User: A loop tyrosine, touched by both CDR2 and CDR3 of a nanobody, marks this site on the Fe2OG dioxygenase domain of a putative prolyl 4-hydroxylase from Acanthamoeba polyphaga mimivirus.

Target: NAEDLQVVRYLPNQYYNEHHDSCCDSSKQCSEFIERGGQRILTVLIYLNNEFSDGHTYFPNLNQKFKPKTGDALVFYPLANNSNKCHPYSLHAGMPVTSGEKWIANLWFRE

Starting nanobody: DVQLVESGGGLVQPGGSLRLSCAASGRIYSNDSMGWFRQAPGKEREFIGAIIIGGGLTYYAVSEKGRFTISRDNSKNTLYLQMNSLRPEDTAVYYCAASRGPLGRLSPDDMDYWGQGTLVTVSS

This is the structural model for those sequences.
């Protein structure tokens, strides 16, 4: 099951802190999220333009930054191997944009 | 906890503009989200867009690209929805919502707090 495409705009100095796309804690919010539609099991993060400075997608547990070309995507699995645990290597952040406007799209598939 | 109060709804002519406000009280954390949904008569509540508090990042439903803009006044803890080029199809009750945590959400079921809603009618 795919969620609706989410289009995201970063203006200069905007960022998105480190996070997992799946919900993997014991909170009530997490339990309700899973109960209603299942976990996010695949992320497709598409770069929609290249007219910005910085704004990489950073994976801290891999110590890797990615800034694909316009129309290319990062594809990764938010959950660890057939489990209800978040994959440690799927932790990621949207690094601050320093000039221009960054446009991306998220496409999430739920179980 | 968090209380959300919308204002600014009313009657507007097609092609017009309207700005909705959502005053938030209570504790809002940097990894929370605040956003706007709407519900037209006979339809399900649908996502318009949201902002991530800490980083200021905004995201929108694809269908609303270009006409609606979300912004936030941190000093007043107020979320805004600027609506331009309004059409009769935009007639709905508009709701402010908030969720705990950094997970981007498009589903009404994923929101933890809701306002009472404000009616927008687009009609001549």
């Amino acid at each position: 099951n795919a969620e609706d495409l989410q289009v995201v705009r970063y203006l200069p100095n905007q960022y998105y802190n480190e996070h997992h796309d799946s919900c993997c804690d014991s909170s009530k919010q997490c339990s309700e999220f899973i109960e209603r539609g299942g976990q996010r099991i695949l992320t497709v993060l598409i770069y929609l333009n290249n007219e910005f400075s910085d704004g990489h997608t950073y994976f801290p547990n891999l110590n890797q930054k990615f800034k694909p070309k316009t129309g290319d995507a990062l594809v990764f699995y938010p959950l660890a191997n057939n489990s209800n645990k978040c994959h440690p290597y799927s932790l990621h952040a949207g690094m601050p944009v320093t000039s221009g406007e960054k446009w991306i799209a998220n496409l999430w598939f739920r179980e | 906890d968090v209380q959300l109060v919308e204002s600014g709804g009313g009657l507007v002519q097609p092609g017009g503009s309207l700005r909705l406000s959502c005053a938030a009280s209570g504790r809002i954390y940097s990894n929370d989200s605040m956003g706007w949904f709407r519900q037209a008569p006979g339809k399900e509540r649908e996502f318009i867009g949201a902002i991530i508090i800490g980083g200021g990042l905004t995201y929108y439903a694809v269908s609303e690209k270009g006409r609606f803009t979300i912004s936030r006044d941190n000093s007043k803890n107020t979320l805004y929805l600027q609506m331009n080029s309004l059409r009769p199809e935009d007639t709905a009750v508009y709701y402010c919502a908030a969720s705990r945590g950094p997970l981007g959400r498009l589903s009404p079921d994923d929101m933890d707090y809701w306002g009472q809603g404000t009616l927008v009618t687009v009609s001549s």

How should I read the comparisons?

Advisor: Structures and outcomes alike are computed, so the rankings describe modelled interfaces untested by experiment. Each mutant is made from and compared with the incumbent, the best design so far. Numbering is sequential along each chain.

User: The binder's Gly56, in CDR2, hydrogen-bonds through its backbone to target Gln14. What does Gly56 to Ser do?

Advisor: Predicted affinity decreases. No reliable pose emerges, but this glycine-rich turn may have little room for a side chain here.

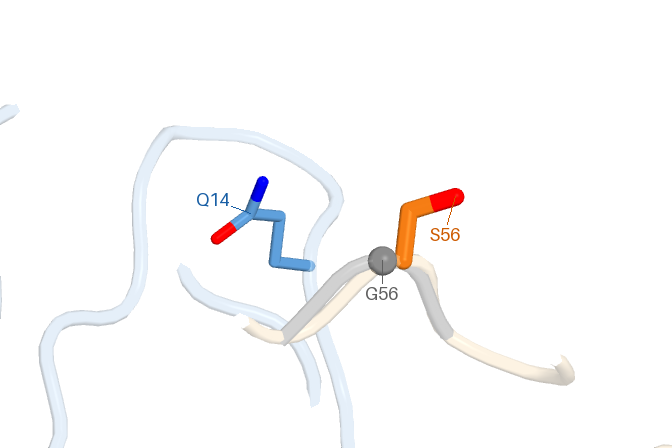
Gly56 to Ser beside target Gln14, with the old residue gray, the new orange and the target blue. Throughout, dashed lines are the polar contacts of just the one model drawn; the text counts only contacts that most of the models share.

User: And Leu57 to Arg? The leucine rests on target Val8, Tyr10 and Tyr16.

Advisor: It ranks lower, with no dependable pose. That largely nonpolar patch probably disfavors charge.

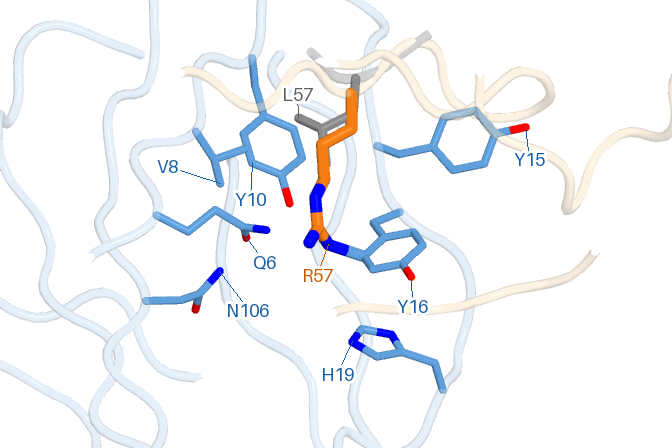
Leu57 to Arg near target Val8, Tyr10 and Tyr16.

User: In CDR3, Leu106 lies against target Asp4 and Gln6. What about Leu106 to Asn?

Advisor: A large predicted gain makes this the incumbent. Asparagine only grazes target Glu3, Asp4 and Gln6, so the benefit may come from removing a greasy group from polar surroundings.

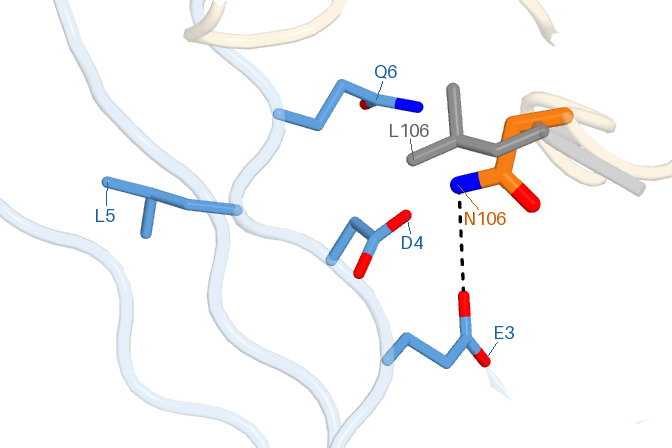
Leu106 to Asn near target Glu3, Asp4 and Gln6.

User: What about Ile52 to Lys with Tyr59 to Gln? Ile52 touches target Tyr16, and Tyr59 covers target Gln6 and Val8.

Advisor: The pair is predicted to bind far worse and cannot be placed reliably. Either mutation could cost nonpolar packing.

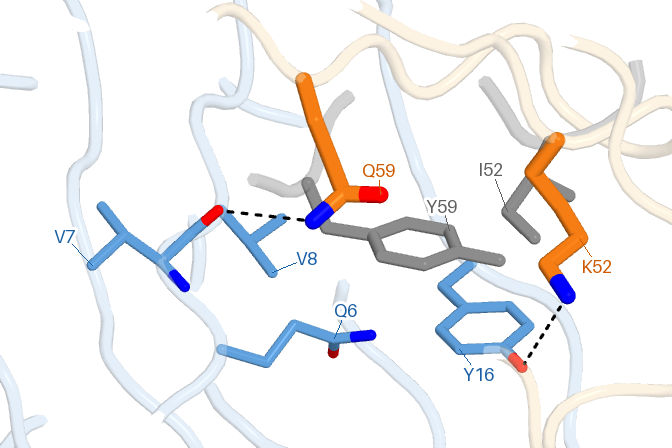
Ile52 to Lys and Tyr59 to Gln near target Gln6, Val8 and Tyr16.

User: Take Gly55 to Ile, Tyr59 to Met and Arg105 to Val. Gly55 shares a backbone hydrogen bond with target Tyr15, Tyr59 covers the Gln6–Val8 patch, and Arg105 leans on target Phe33.

Advisor: This mutant ranks far lower. Its pose is uncertain, and the three effects cannot be separated.

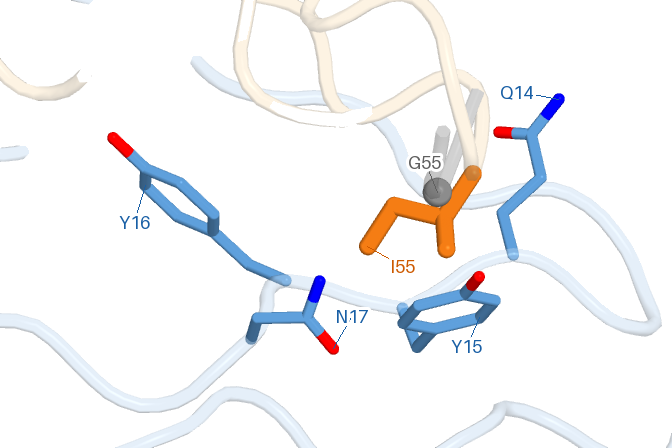
Gly55 to Ile, laid onto the incumbent's pose, near target Tyr15 and Tyr16.

User: And Gly55 to Asp alone, at that Tyr15 contact?

Advisor: Predicted affinity decreases sharply, leaving no trustworthy pose. A carboxylate may be costly to bury against the target's aromatic loop.

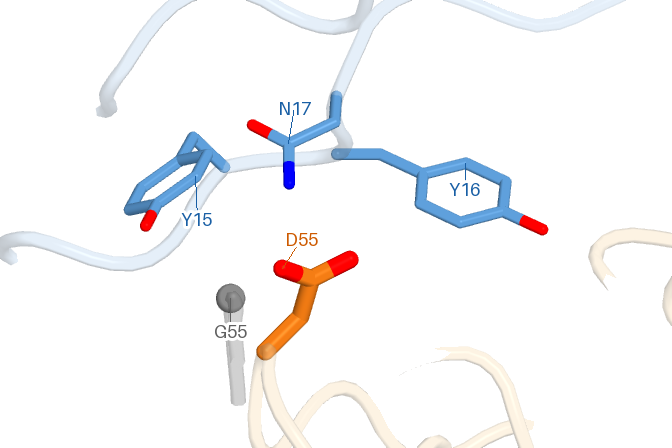
Gly55 to Asp near target Tyr15, Tyr16 and Asn17.

User: How about Gly56 to Glu, Arg105 to Lys and Asp110 to Gly? On the target, the originals respectively bond to Gln14, touch Phe33 and form a salt bridge with Arg36.

Advisor: They bring a large predicted loss and no settled pose. Removing the salt bridge or crowding the turn could contribute.

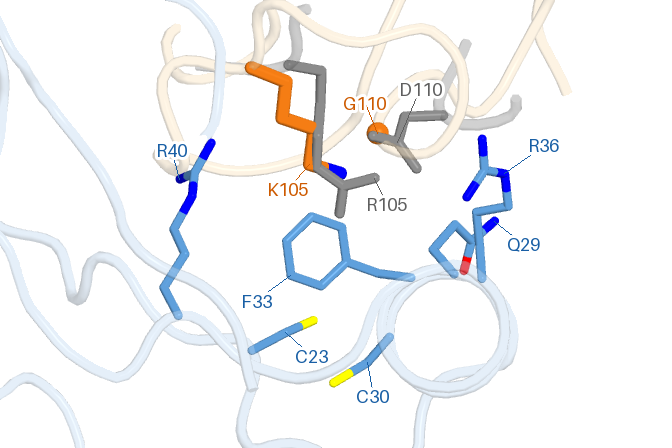
Arg105 to Lys and Asp110 to Gly near target Phe33, Arg36 and Arg40.

User: What does Tyr59 to His do, over target Gln6 and Val8?

Advisor: It is predicted to bind far worse. No convincing pose results; perhaps the smaller, more polar ring covers this strand poorly.

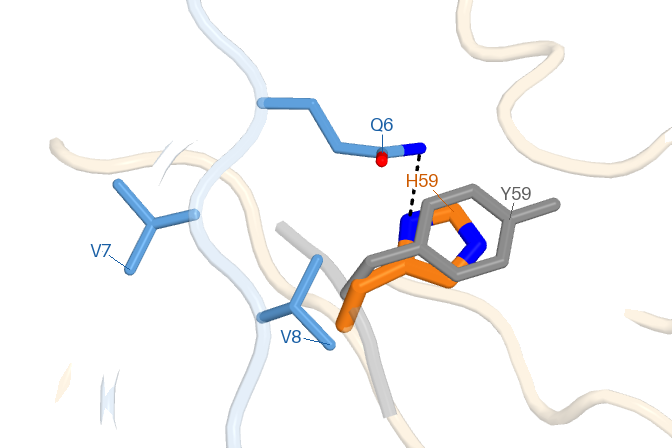
Tyr59 to His near target Gln6, Val7 and Val8.

User: Consider Ile52 to Met, Gly55 to Ile and Asp109 to Arg, where the originals contact target Tyr16, Tyr15 and Arg36, respectively.

Advisor: The mutant ranks higher and becomes the incumbent. Met52 and Ile55 both press against target Tyr16, while Arg109 lies along target Arg36 and hydrogen-bonds with it, despite the like charge of target Arg110 nearby. Binder Asp112 takes over the Arg36 salt bridge from Asp110, and binder Asn106 bonds to the backbone of target Asp4. Together these may outweigh the backbone bonds lost at Tyr15, though no single mutation can be credited.

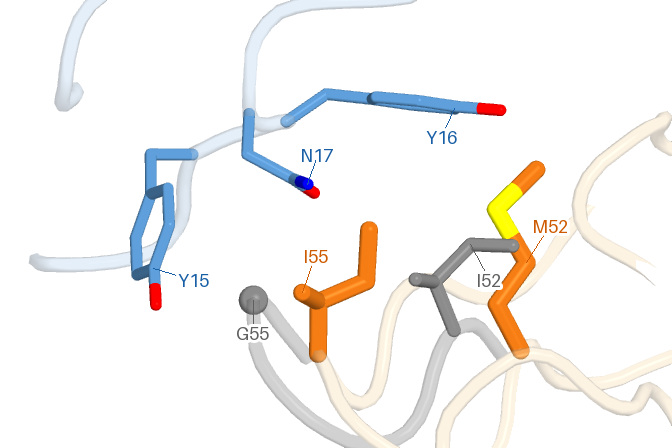
Gly55 to Ile and Ile52 to Met near target Tyr15, Tyr16 and Asn17.

User: What if Arg109, bonded to target Arg36, goes to Trp?

Advisor: Predicted affinity decreases greatly. Tryptophan contacts target Arg36 and Gly37, but the side-chain bond to Arg36's backbone disappears, and binder Asp110 leaves target Phe33. The rigid ring may displace its neighbor.

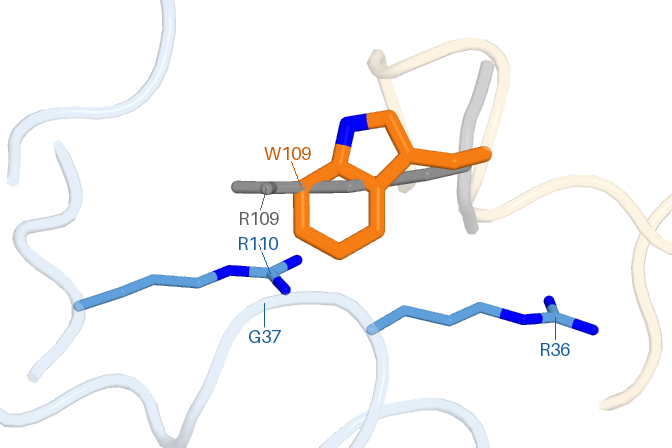
Arg109 to Trp near target Arg36, Gly37 and Arg110.

User: And Ile55 to Gly with Gly104 to Leu? Ile55 touches target Tyr16, and Gly104's backbone bonds to target Arg40.

Advisor: Predicted affinity increases, and both are carried forward. Leu104 keeps the Arg40 bond and reaches Tyr16, while binder Gly54 and Gly55 regain their bonds to target Tyr15. The pair seems to allow packing and backbone bonding at once.

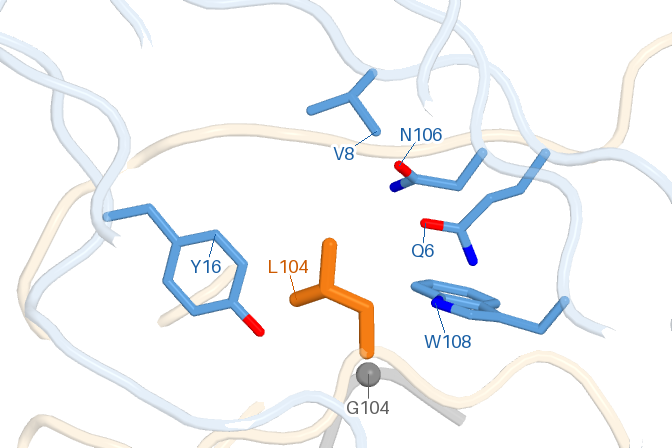
Gly104 to Leu near target Val8, Tyr16 and Trp108.

User: What about Leu104 to Arg with Asp112 to Ser? Leu104 has those Tyr16 and Arg40 contacts, and Asp112 touches target Gln29 near target Glu32.

Advisor: That ranks far lower, without a credible pose. Charge beside Tyr16 and Arg40 is a plausible cause, though the serine may matter too.

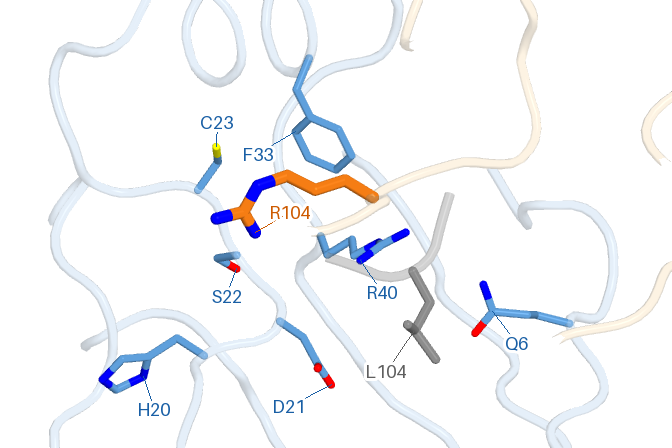
Leu104 to Arg near target Asp21, Phe33 and Arg40.

User: Met52 sits against target Tyr16. How does Met52 to Tyr fare?

Advisor: It is predicted to bind better and takes over as incumbent. The ring keeps the Tyr16 contact and adds hydrogen bonds to the backbone and side chain of target Asn17, which binder Asn31 now also engages. A ring with a polar tip likely suits both neighbors.

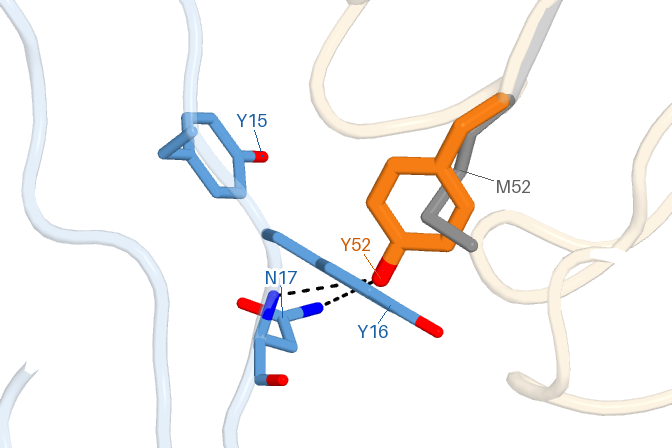
Met52 to Tyr near target Tyr15, Tyr16 and Asn17.

User: Take Gly54 to Arg, Leu103 to Asp and Leu104 to Asp. On the target, the glycine bonds to Tyr15, the first leucine touches Asp21, Ser22 and Phe33, and the second meets Tyr16 and Arg40.

Advisor: The predicted loss is large. Arg54 rests on target Tyr15 and Asn17 without the backbone bond, Asp103 shifts to Tyr16, and Asp104 bonds to Tyr16 but sits near target Asp21. Repulsion and lost leucine packing probably both contribute.

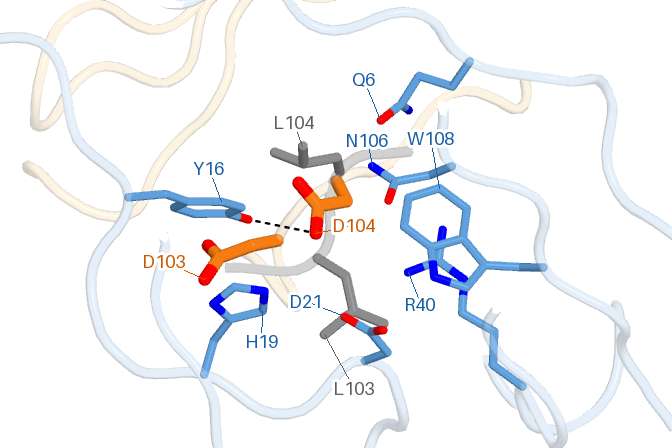
Leu103 to Asp and Leu104 to Asp near target Tyr16, Asp21 and Arg40.

User: And Tyr52 to Ile, Leu104 to Phe and Arg109 to Asp? Their present target partners are Tyr16 and Asn17, Tyr16 and Arg40, and Arg36, respectively.

Advisor: This combination is predicted to bind far worse. Phe104 reaches target Trp108 and Asp109 still holds Arg36, but Ile52 lacks the Asn17 bonds, and contacts with target Tyr15, Gln29 and Phe33 drop away elsewhere. Those losses may explain it, without singling out one mutation.

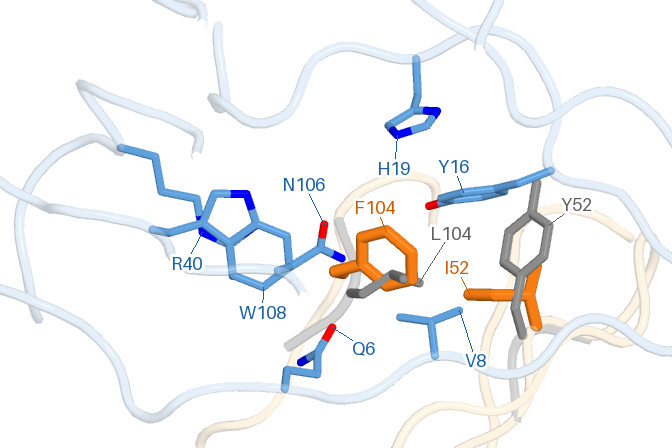
Leu104 to Phe and Tyr52 to Ile near target Tyr16, Arg40 and Trp108.

User: What about Leu57 to Glu, on target Val8, Tyr10 and Tyr16?

Advisor: It ranks far lower. Glutamate touches the same residues, so the likely penalty is burying a charge, consistent with the arginine result here.

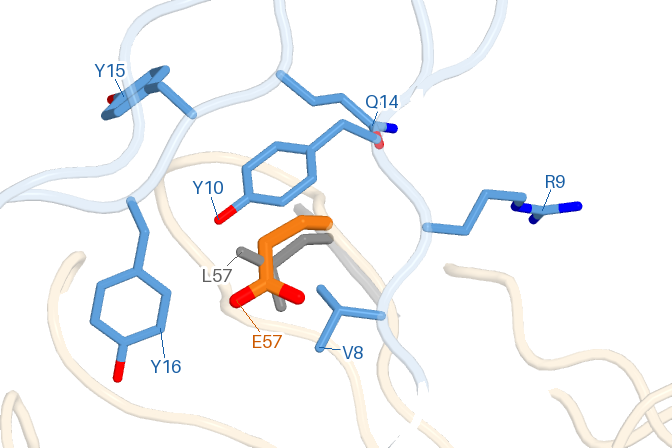
Leu57 to Glu near target Val8, Tyr10 and Tyr16.

User: Pro102 touches target His19 and bonds through its backbone to target Tyr16. What does Pro102 to Glu do?

Advisor: Predicted affinity is about unchanged, and the incumbent stays. Glutamate preserves both contacts, suggesting that the proline ring is dispensable.

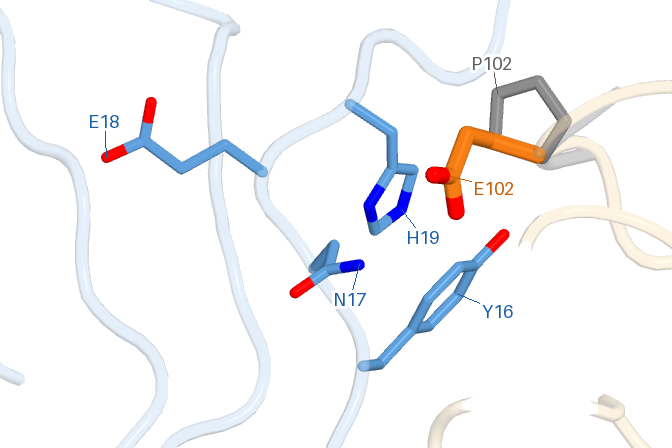
Pro102 to Glu near target Tyr16 and His19.

User: And Met111 to Thr? The methionine only brushes target Arg36.

Advisor: It ranks about level, so methionine remains. Threonine is equally peripheral, which probably explains the indifference.

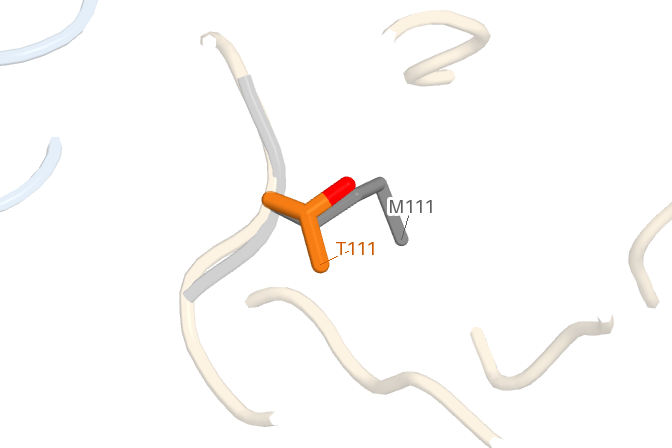
Met111 to Thr, with no target residue close enough to draw.

User: Which design ranks highest overall?

Advisor: The one carrying Ile52 to Tyr, Gly104 to Leu, Leu106 to Asn and Asp109 to Arg. It is predicted to bind far better than the start, with a confidently modelled interface.

Final nanobody: DVQLVESGGGLVQPGGSLRLSCAASGRIYSNDSMGWFRQAPGKEREFIGAIYIGGGLTYYAVSEKGRFTISRDNSKNTLYLQMNSLRPEDTAVYYCAASRGPLLRNSPRDMDYWGQGTLVTVSS

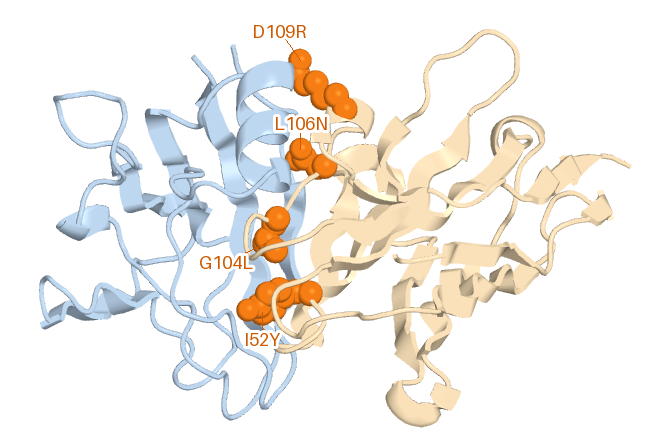
The whole final complex, with the target pale blue, the binder pale orange and side chains that differ from the start as orange spheres.

User: What does this target want from a binder?

Advisor: The predictions favor surrounding target Tyr16 with uncharged packing groups: Tyr52, which also bonds to target Asn17, Leu57, and probably Leu104, whose effect is never isolated. They favor Tyr59 over target Gln6 and Val8, flanked by backbone bonds from binder Thr58 and Tyr60 to that strand. Glycines at binder positions 54 to 56 supply backbone bonds to target Gln14 and Tyr15, although Ile55 is tolerated in one combination.

In CDR3, they favor polar Asn106 over leucine beside target Asp4, and Arg109 over tryptophan against target Arg36. Binder Leu103, Arg105 and Asp110 gather around target Phe33, with Asp110 also pairing with target Arg110. Binder positions 102 and 111 accept the substitutions tried.

The predictions disfavor charge at binder position 57, aspartate at 55, serine at 56 and histidine at 59. Charge at 52, 103 or 104 also looks unfavorable, though that evidence comes only from combined mutations.